# Shaping a minibinder against transcription-repair coupling factor

The binder covers a mostly helical surface of bacterial transcription-repair coupling factor. Acidic side chains, glutamines, alanines and prolines make up much of this patch, and beside it lie strands bearing hydrophobic residues.

Target sequence: MLVHTVLFWLKEDLDEAQKADFRKGVESLQKIDSAEAVYVGTASATPDRPVIDSSYDICLTVILKDIPSHDAYQADPIHQEFIGKYKDFWETVKIYDAD

The binder has 73 residues and meets the target with two strands, two helices and its C-terminal tail.

Starting sequence: VYVESIRIDGDRVTVVLRYPGRDGRPDEYRAITFPSLDAARLGLEILARVVRMRALSPNLTPEERRNYERMLV

This is the structural model for those sequences.
Amino acid sequence: MLVHTVLFWLKEDLDEAQKADFRKGVESLQKIDSAEAVYVGTASATPDRPVIDSSYDICLTVILKDIPSHDAYQADPIHQEFIGKYKDFWETVKIYDAD
Amino acid sequence: VYVESIRIDGDRVTVVLRYPGRDGRPDEYRAITFPSLDAARLGLEILARVVRMRALSPNLTPEERRNYERMLV
Repeated sequence: MLVHTVLFWLKEDLDEAQKADFRKGVESLQKIDSAEAVYVGTASATPDRPVIDSSYDICLTVILKDIPSHDAYQADPIHQEFIGKYKDFWETVKIYDAD
Repeated sequence: VYVESIRIDGDRVTVVLRYPGRDGRPDEYRAITFPSLDAARLGLEILARVVRMRALSPNLTPEERRNYERMLV
């Protein structure tokens, strides 16, 4: 099982409608068949601790069976559509892949 | 990874990928269906980027790395 975690920092000049649209866009990735599960969230109400980085705007977590499934996820036309619509919405992305 | 087959049914394109097995393990197959030839072309370009980054990551130029990373989230 490969866990693909993506943290998005959105551009400061986005309004609330654009941020809501972005979130819906990220949630649309749940339709990608090659992913076992897709979770979308923001920083949770866990206690604020120095080791917790809650500076991101959106956390995307994608559960993938294996590397072939990861490749299919990246190439999926739903993923292509997401990139095409939203690539200019974020300032910074960090990705953590673990298996 | 290899492109095993490409099938076109109207506007839809199905690409089958083969991942060779190692140490006596069988090959694995994955199918991706695209809504158009243009989407399939872009999907195959993305796959090529993923495979290249996996194999050659230390040798990518800064520009090549930036170009690939904008497409891979």

All structures and binding effects described here are computed rather than measured, so however reasonable they look, they remain predictions. Each mutant is made from, and compared with, the best design so far, called the reference. Residues belong to the binder unless marked as the target's.

## The first helix

What follows from A to R at position 39, G to S at position 43 and I to F at position 46, all in the first helix? Predicted binding is greatly reduced. In the reference, the A39 backbone hydrogen-bonds to target Q80, G43 grazes target A75 and Q80, and I46 rests against target Q74 and Q80. The mutant cannot be placed reliably. All three replacements add bulk, which suggests crowding, but none can be blamed individually.

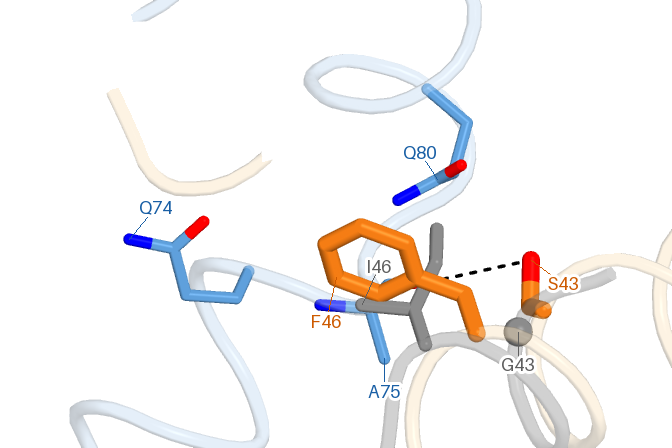
I to F at position 46 and G to S at position 43 near target Q74, A75 and Q80, with old side chains gray, new ones orange and target residues blue. The close-ups each come from a single predicted structure, whose polar contacts are dashed; the description keeps to bonds found in a majority of the models.

How does the same helix take A to T at position 39 with G to F at position 43? This mutant ranks far worse, and its binding geometry is uncertain. Glycine has no side chain and may let the helix approach target A75 and Q80 more closely than a phenyl ring allows, though the threonine could also contribute.

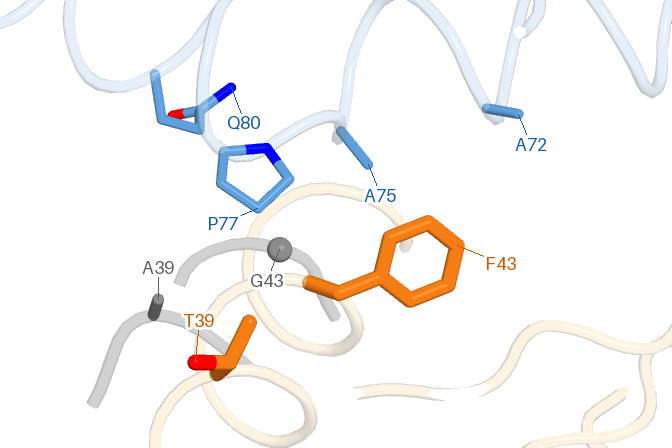
G to F at position 43 and A to T at position 39, with target A72, A75, P77 and Q80.

What about G to Y at position 43 alone? The predicted loss is large, again without a dependable model of the complex. This time position 43 is isolated. The glycine's faint contact probably reflects a tight fit with little room to fill.

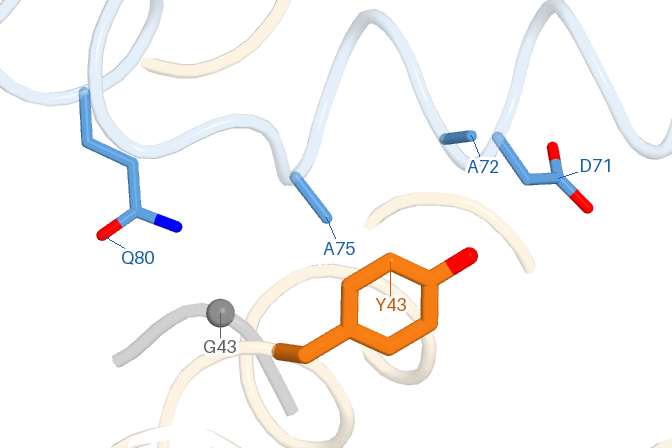
G to Y at position 43, with target D71, A72, A75 and Q80.

## The third strand

What does R to N at position 30, in the third strand, do? It sharply reduces predicted binding. R30 forms a salt bridge with target D66 and lies against target P68. Asparagine is shorter and neutral, so it plausibly supplies neither contact, although the mutant's placement is too uncertain to tell.

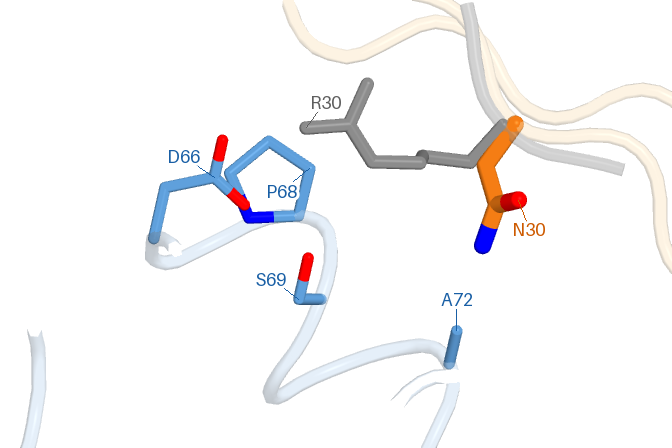
R to N at position 30, overlaid on the reference pose, with target D66, P68, S69 and A72.

How does R to V at position 30 fare? It ranks far worse, with no trustworthy pose. Valine generally suits a strand, but it cannot pair with target D66. The starting design appears to depend on what the arginine provides.

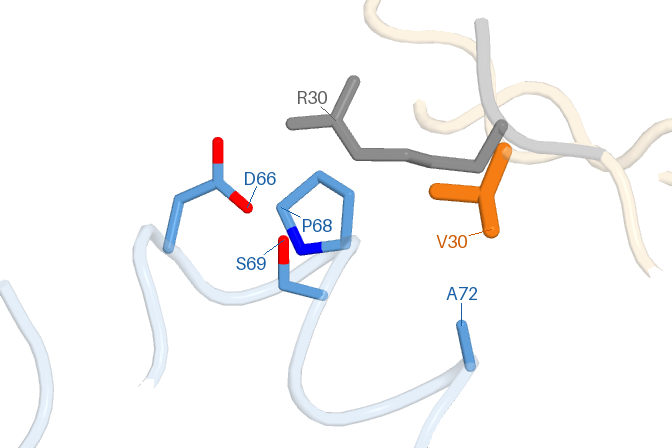
R to V at position 30, overlaid on the reference pose, with target D66, P68, S69 and A72.

## The two helices and their neighbors

What comes of A to Y at position 39, in the first helix, with M to E at position 71, in the second? Predicted binding is improved, and this mutant becomes the reference. Y39 keeps the backbone hydrogen bond to target Q80, lays its ring against target P77 and E81, and hydrogen-bonds to that glutamate. E71 touches target I83, as methionine did, and adds a salt bridge to target K87. Elsewhere, F34 reaches target A75, and R70 bonds to the backbone of target K87 and W90. Either replacement, or both, could account for the gain.

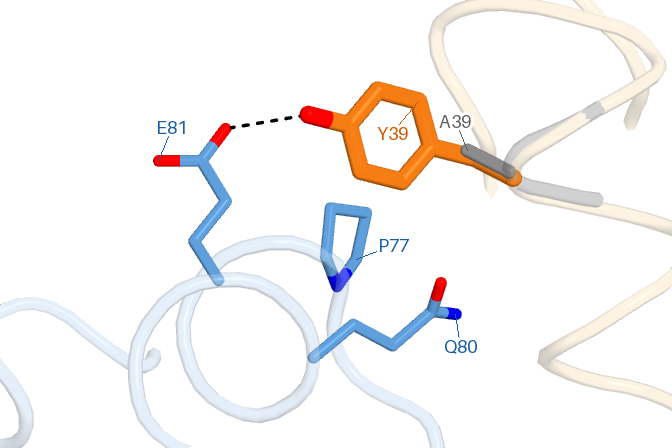
A to Y at position 39, with target P77, Q80 and E81.

What is the effect of Y to W at position 19, in the second strand, with L to K at position 47, in the first helix? There is a large predicted loss, and no reliable pose emerges. Y19 sits against target P68 and D71 and hydrogen-bonds to the latter, while L47 covers target D71 and A75. Tryptophan lacks the hydroxyl, and lysine brings charge to a partly nonpolar spot, so either might spoil the fit.

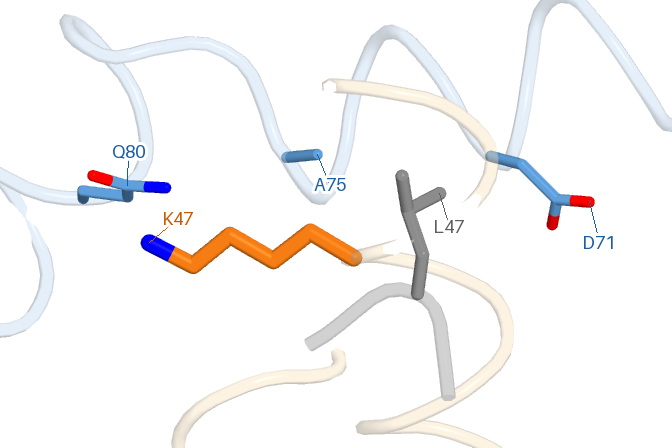
L to K at position 47, with target D71, A75 and Q80.

## The C-terminal end and its surroundings

How do V to D at position 50, in the first helix, and L to E at position 72, in the tail, perform together? The mutant ranks worse. Both original side chains lean on target Q74. D50 makes no lasting contact, and E72 holds that glutamine only through a backbone hydrogen bond. R70 gains a salt bridge to target D88, but those from R54 to target D71 and from E71 to target K87 disappear. Extra negative charge may be a poor substitute for nonpolar packing near this acidic surface.

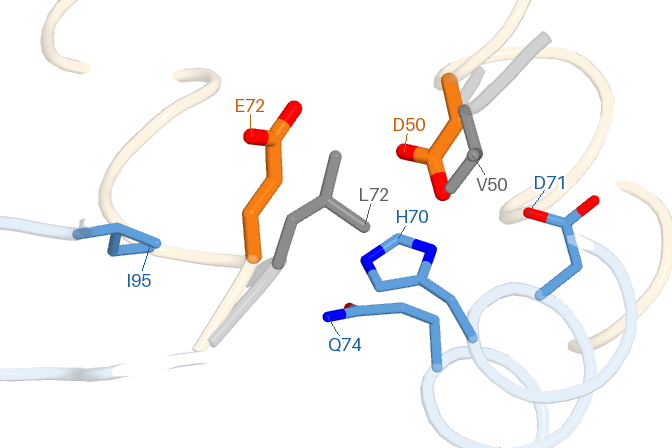
L to E at position 72 and V to D at position 50, with target H70, D71, Q74 and I95.

And L to F at position 72 by itself? Predicted binding is essentially unchanged, so leucine stays. F72 preserves the packing against target Q74 and adds a backbone hydrogen bond to it. R54 now touches target I67, while F34 leaves target A75 and E71 loses its salt bridge. The position seems to tolerate a larger hydrophobic residue.

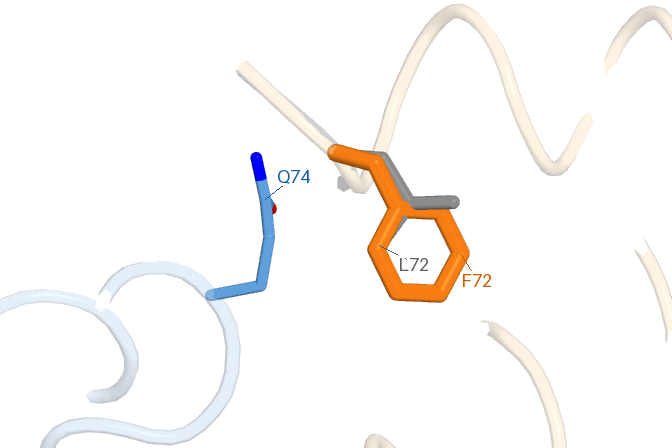
L to F at position 72, beside target Q74.

Where does E to L at position 71 leave the design? It ranks about the same, and the reference keeps glutamate. L71 lies against target K87, replacing both the salt bridge and the contact with target I83, and R70 gains a backbone hydrogen bond to target W90. The charge pair thus looks dispensable, which indirectly points to Y39 as the main source of the earlier gain.

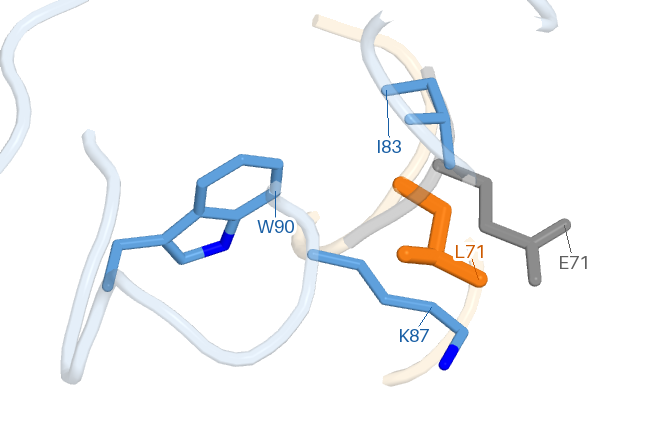
E to L at position 71, with target I83, K87 and W90.

## Where the sheet meets the target's helices

What happens with F to Y at position 34, in the third strand? The result is a predicted gain, and the replacement is carried forward. Phenylalanine contacts target A75 and P77. Tyrosine stays against the proline and hydrogen-bonds to the backbone of target A75. Its added hydroxyl probably helps by satisfying a backbone polar group while the ring remains packed.

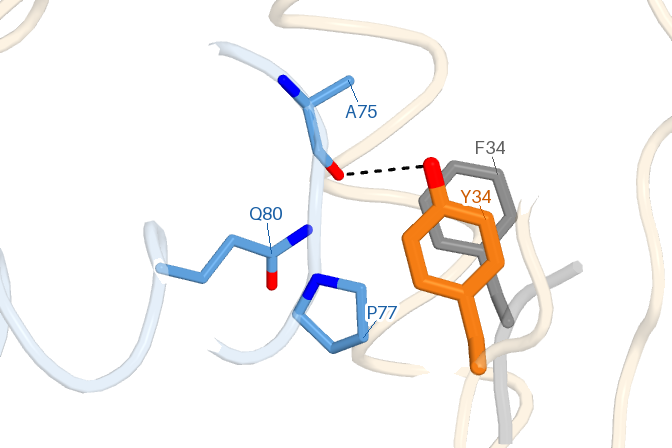
F to Y at position 34, with target A75, P77 and Q80.

What results from R to V at position 30, V to I at position 50 and, in a loop, S to D at position 57? Predicted binding is greatly improved, making this the new reference. V30 gives up arginine's salt bridge to target D66 and hydrogen bond to target S69, but escapes the like charge of target K65 and settles against target P68 and A72. The larger I50 reaches target D71 as well as Q74. Position 57 has no stable contact before or after, while L72 and V73 gain backbone hydrogen bonds to target Q74.

The same valine causes a large predicted loss in the starting design. Its effect may depend on the accompanying replacements or on those adopted earlier, and none of the three can claim this gain alone.

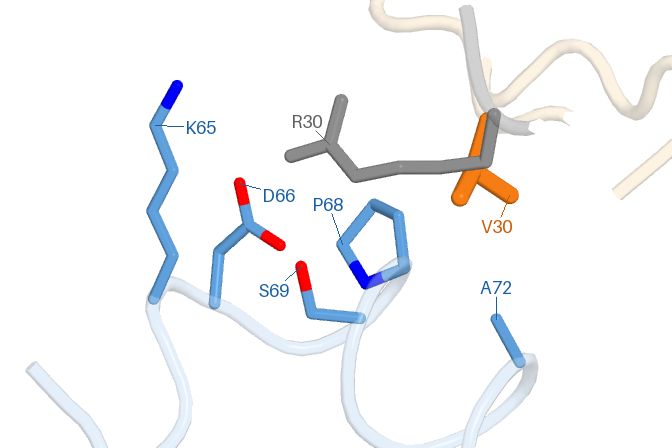
R to V at position 30, with target K65, D66, P68, S69 and A72.

## Across the binding face

How does the design respond to E to V at position 28, in the third strand, with E to L at position 71 and L to E at position 72? It ranks far worse. V28 removes a like charge near target D66 and touches target Y96, but positions 71 and 72 lose their hold on target I83, K87 and Q74. Since L71 is tolerated alone in an earlier reference and E72 appears in another predicted loss, the tail glutamate is a reasonable, unproven suspect.

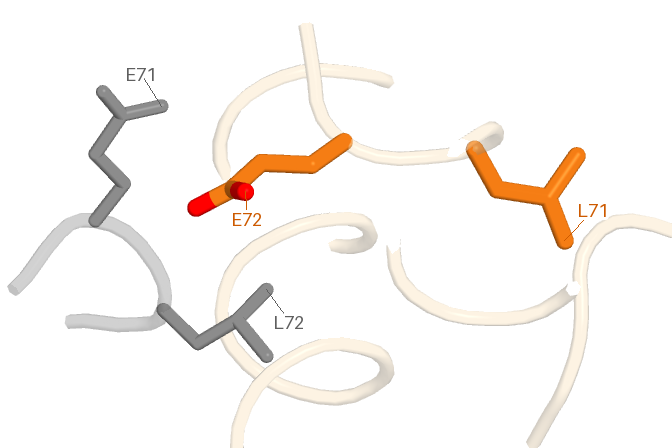
E to L at position 71 and L to E at position 72, with the old binder overlaid on the new pose and no target residue near enough to draw.

What if Y to F at position 34, Y to A at position 39 and E to M at position 71 are combined? Predicted binding falls steeply, and the complex cannot be modelled with confidence. These reversions remove the side-chain groups that bond to target A75, E81 and K87. V30, I50 and D57 all remain, so they apparently need support from at least some of the earlier replacements.

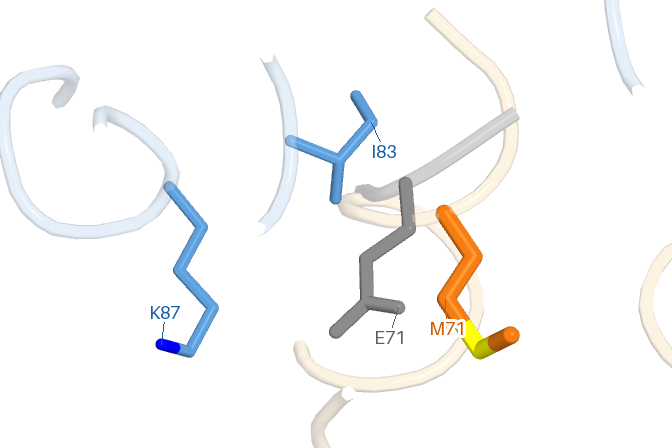
E to M at position 71, with target I83 and K87.

What do L to M at position 42, I to K at position 46 and R to E at position 54 do in the first helix? They bring a large predicted loss. M42 still contacts target Q80. K46 hydrogen-bonds to target Q74 and H79 but lacks isoleucine's packing against target A75 and Q80. E54 loses the salt bridge to target D71, and I50 also parts from that aspartate. The new hydrogen bonds seemingly cannot repay the lost packing and reversed charge.

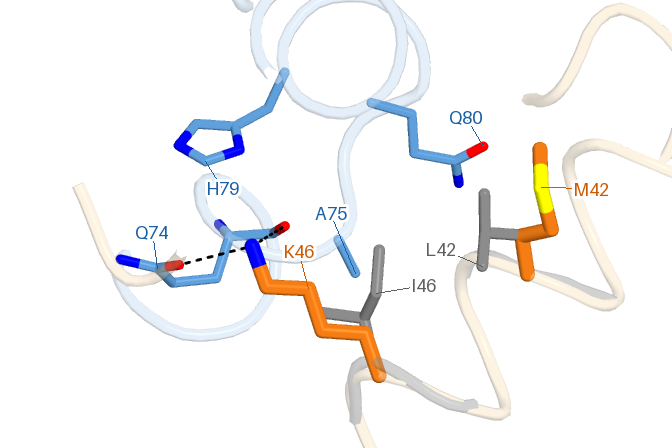
I to K at position 46 and L to M at position 42, with target Q74, A75, H79 and Q80.

How does E to F at position 69, in the second helix, fare with V to Y at position 73, the C-terminus? The mutant ranks far worse. E69 only brushes target V93, whereas V73 nestles among target V6, F8, W90 and V93 and makes backbone hydrogen bonds to target H4, Y73 and Q74. Neither new ring finds a stable contact, and the binder shifts. Tyrosine is probably too large for the valine's pocket, though its effect is not isolated.

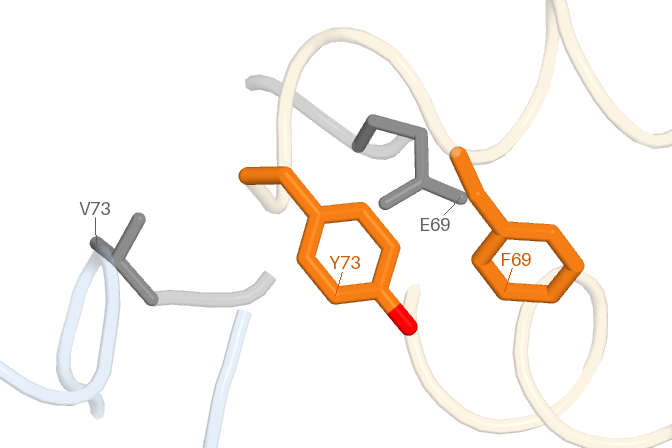
V to Y at position 73 and E to F at position 69, with the old binder overlaid on the new pose and no target residue within drawing range.

What about Y to H at position 19 and I to K at position 32, both in the sheet? Predicted binding is much reduced. H19 still touches target P68 but loses target D71. K32 keeps isoleucine's contact with target A72 and adds salt bridges to target D33 and D76. Meanwhile, V30 loses its packing and Y34 its hydrogen bond, suggesting that new charge pairs do not compensate for a disturbed fit along the sheet.

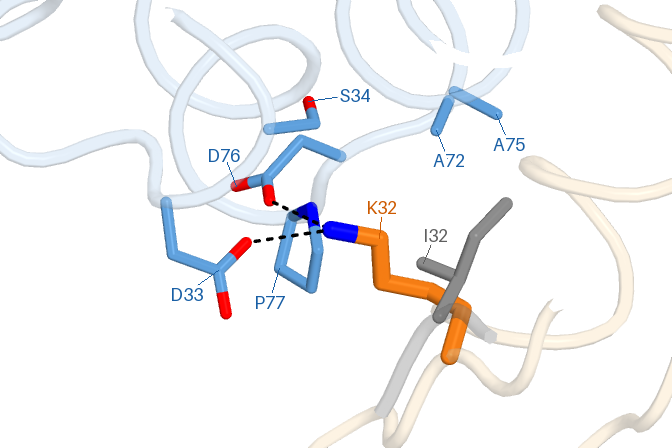
I to K at position 32, with target D33, A72, A75 and D76.

What is the outcome of L to E at position 42, D to A at position 57 and E to A at position 71? The mutant ranks worse. E42 touches target Q80 as leucine did, and position 57 still has no lasting contact. A71 loses the bridge to target K87 and only skims target I83, while neighboring R70 and L72 lose hydrogen bonds. Because leucine is tolerated at position 71, lost bulk may matter more than lost charge there, but the other replacements could contribute too.

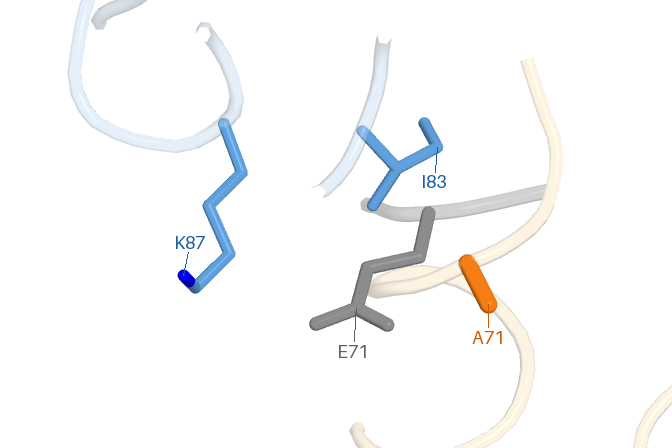
E to A at position 71, with target I83 and K87.

## The whole interface

The best design combines R to V at position 30, F to Y at position 34, A to Y at position 39, V to I at position 50, S to D at position 57 and M to E at position 71. It ranks far better than the start, and its interface is predicted with confidence.

Final sequence: VYVESIRIDGDRVTVVLRYPGRDGRPDEYVAITYPSLDYARLGLEILARIVRMRALDPNLTPEERRNYERELV

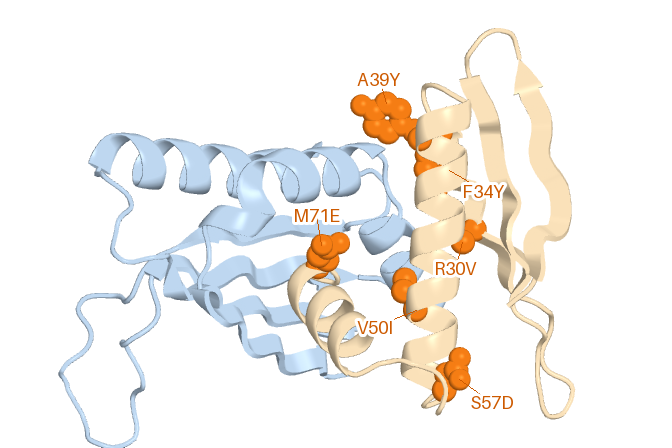
The final complex, with the target pale blue, the binder pale orange and side chains that differ from the start shown as orange spheres.

The predictions favor a close, nonpolar fit against the target's helices, made by V30, I32, L42, I46, L47 and I50, with glycine at position 43. Around it, they favor tyrosines that both pack and hydrogen-bond: Y19 at target P68 and D71, Y34 at target A75 and P77, and Y39 at target P77 and E81. R54 supplies a positive partner for target D71. At the C-terminal end, R70 bonds to the target's backbone, position 71 accepts glutamate or leucine, position 72 accepts leucine or phenylalanine, and the compact V73 fills a hydrophobic pocket.

The predictions disfavor bulk at position 43 and, on the evidence of combined replacements, a large ring at position 73, a reversed charge at position 54, or new charges at positions 32, 42, 46, 47, 50 and 72. They favor giving up the arginine at position 30 only in a design that has gained contacts elsewhere.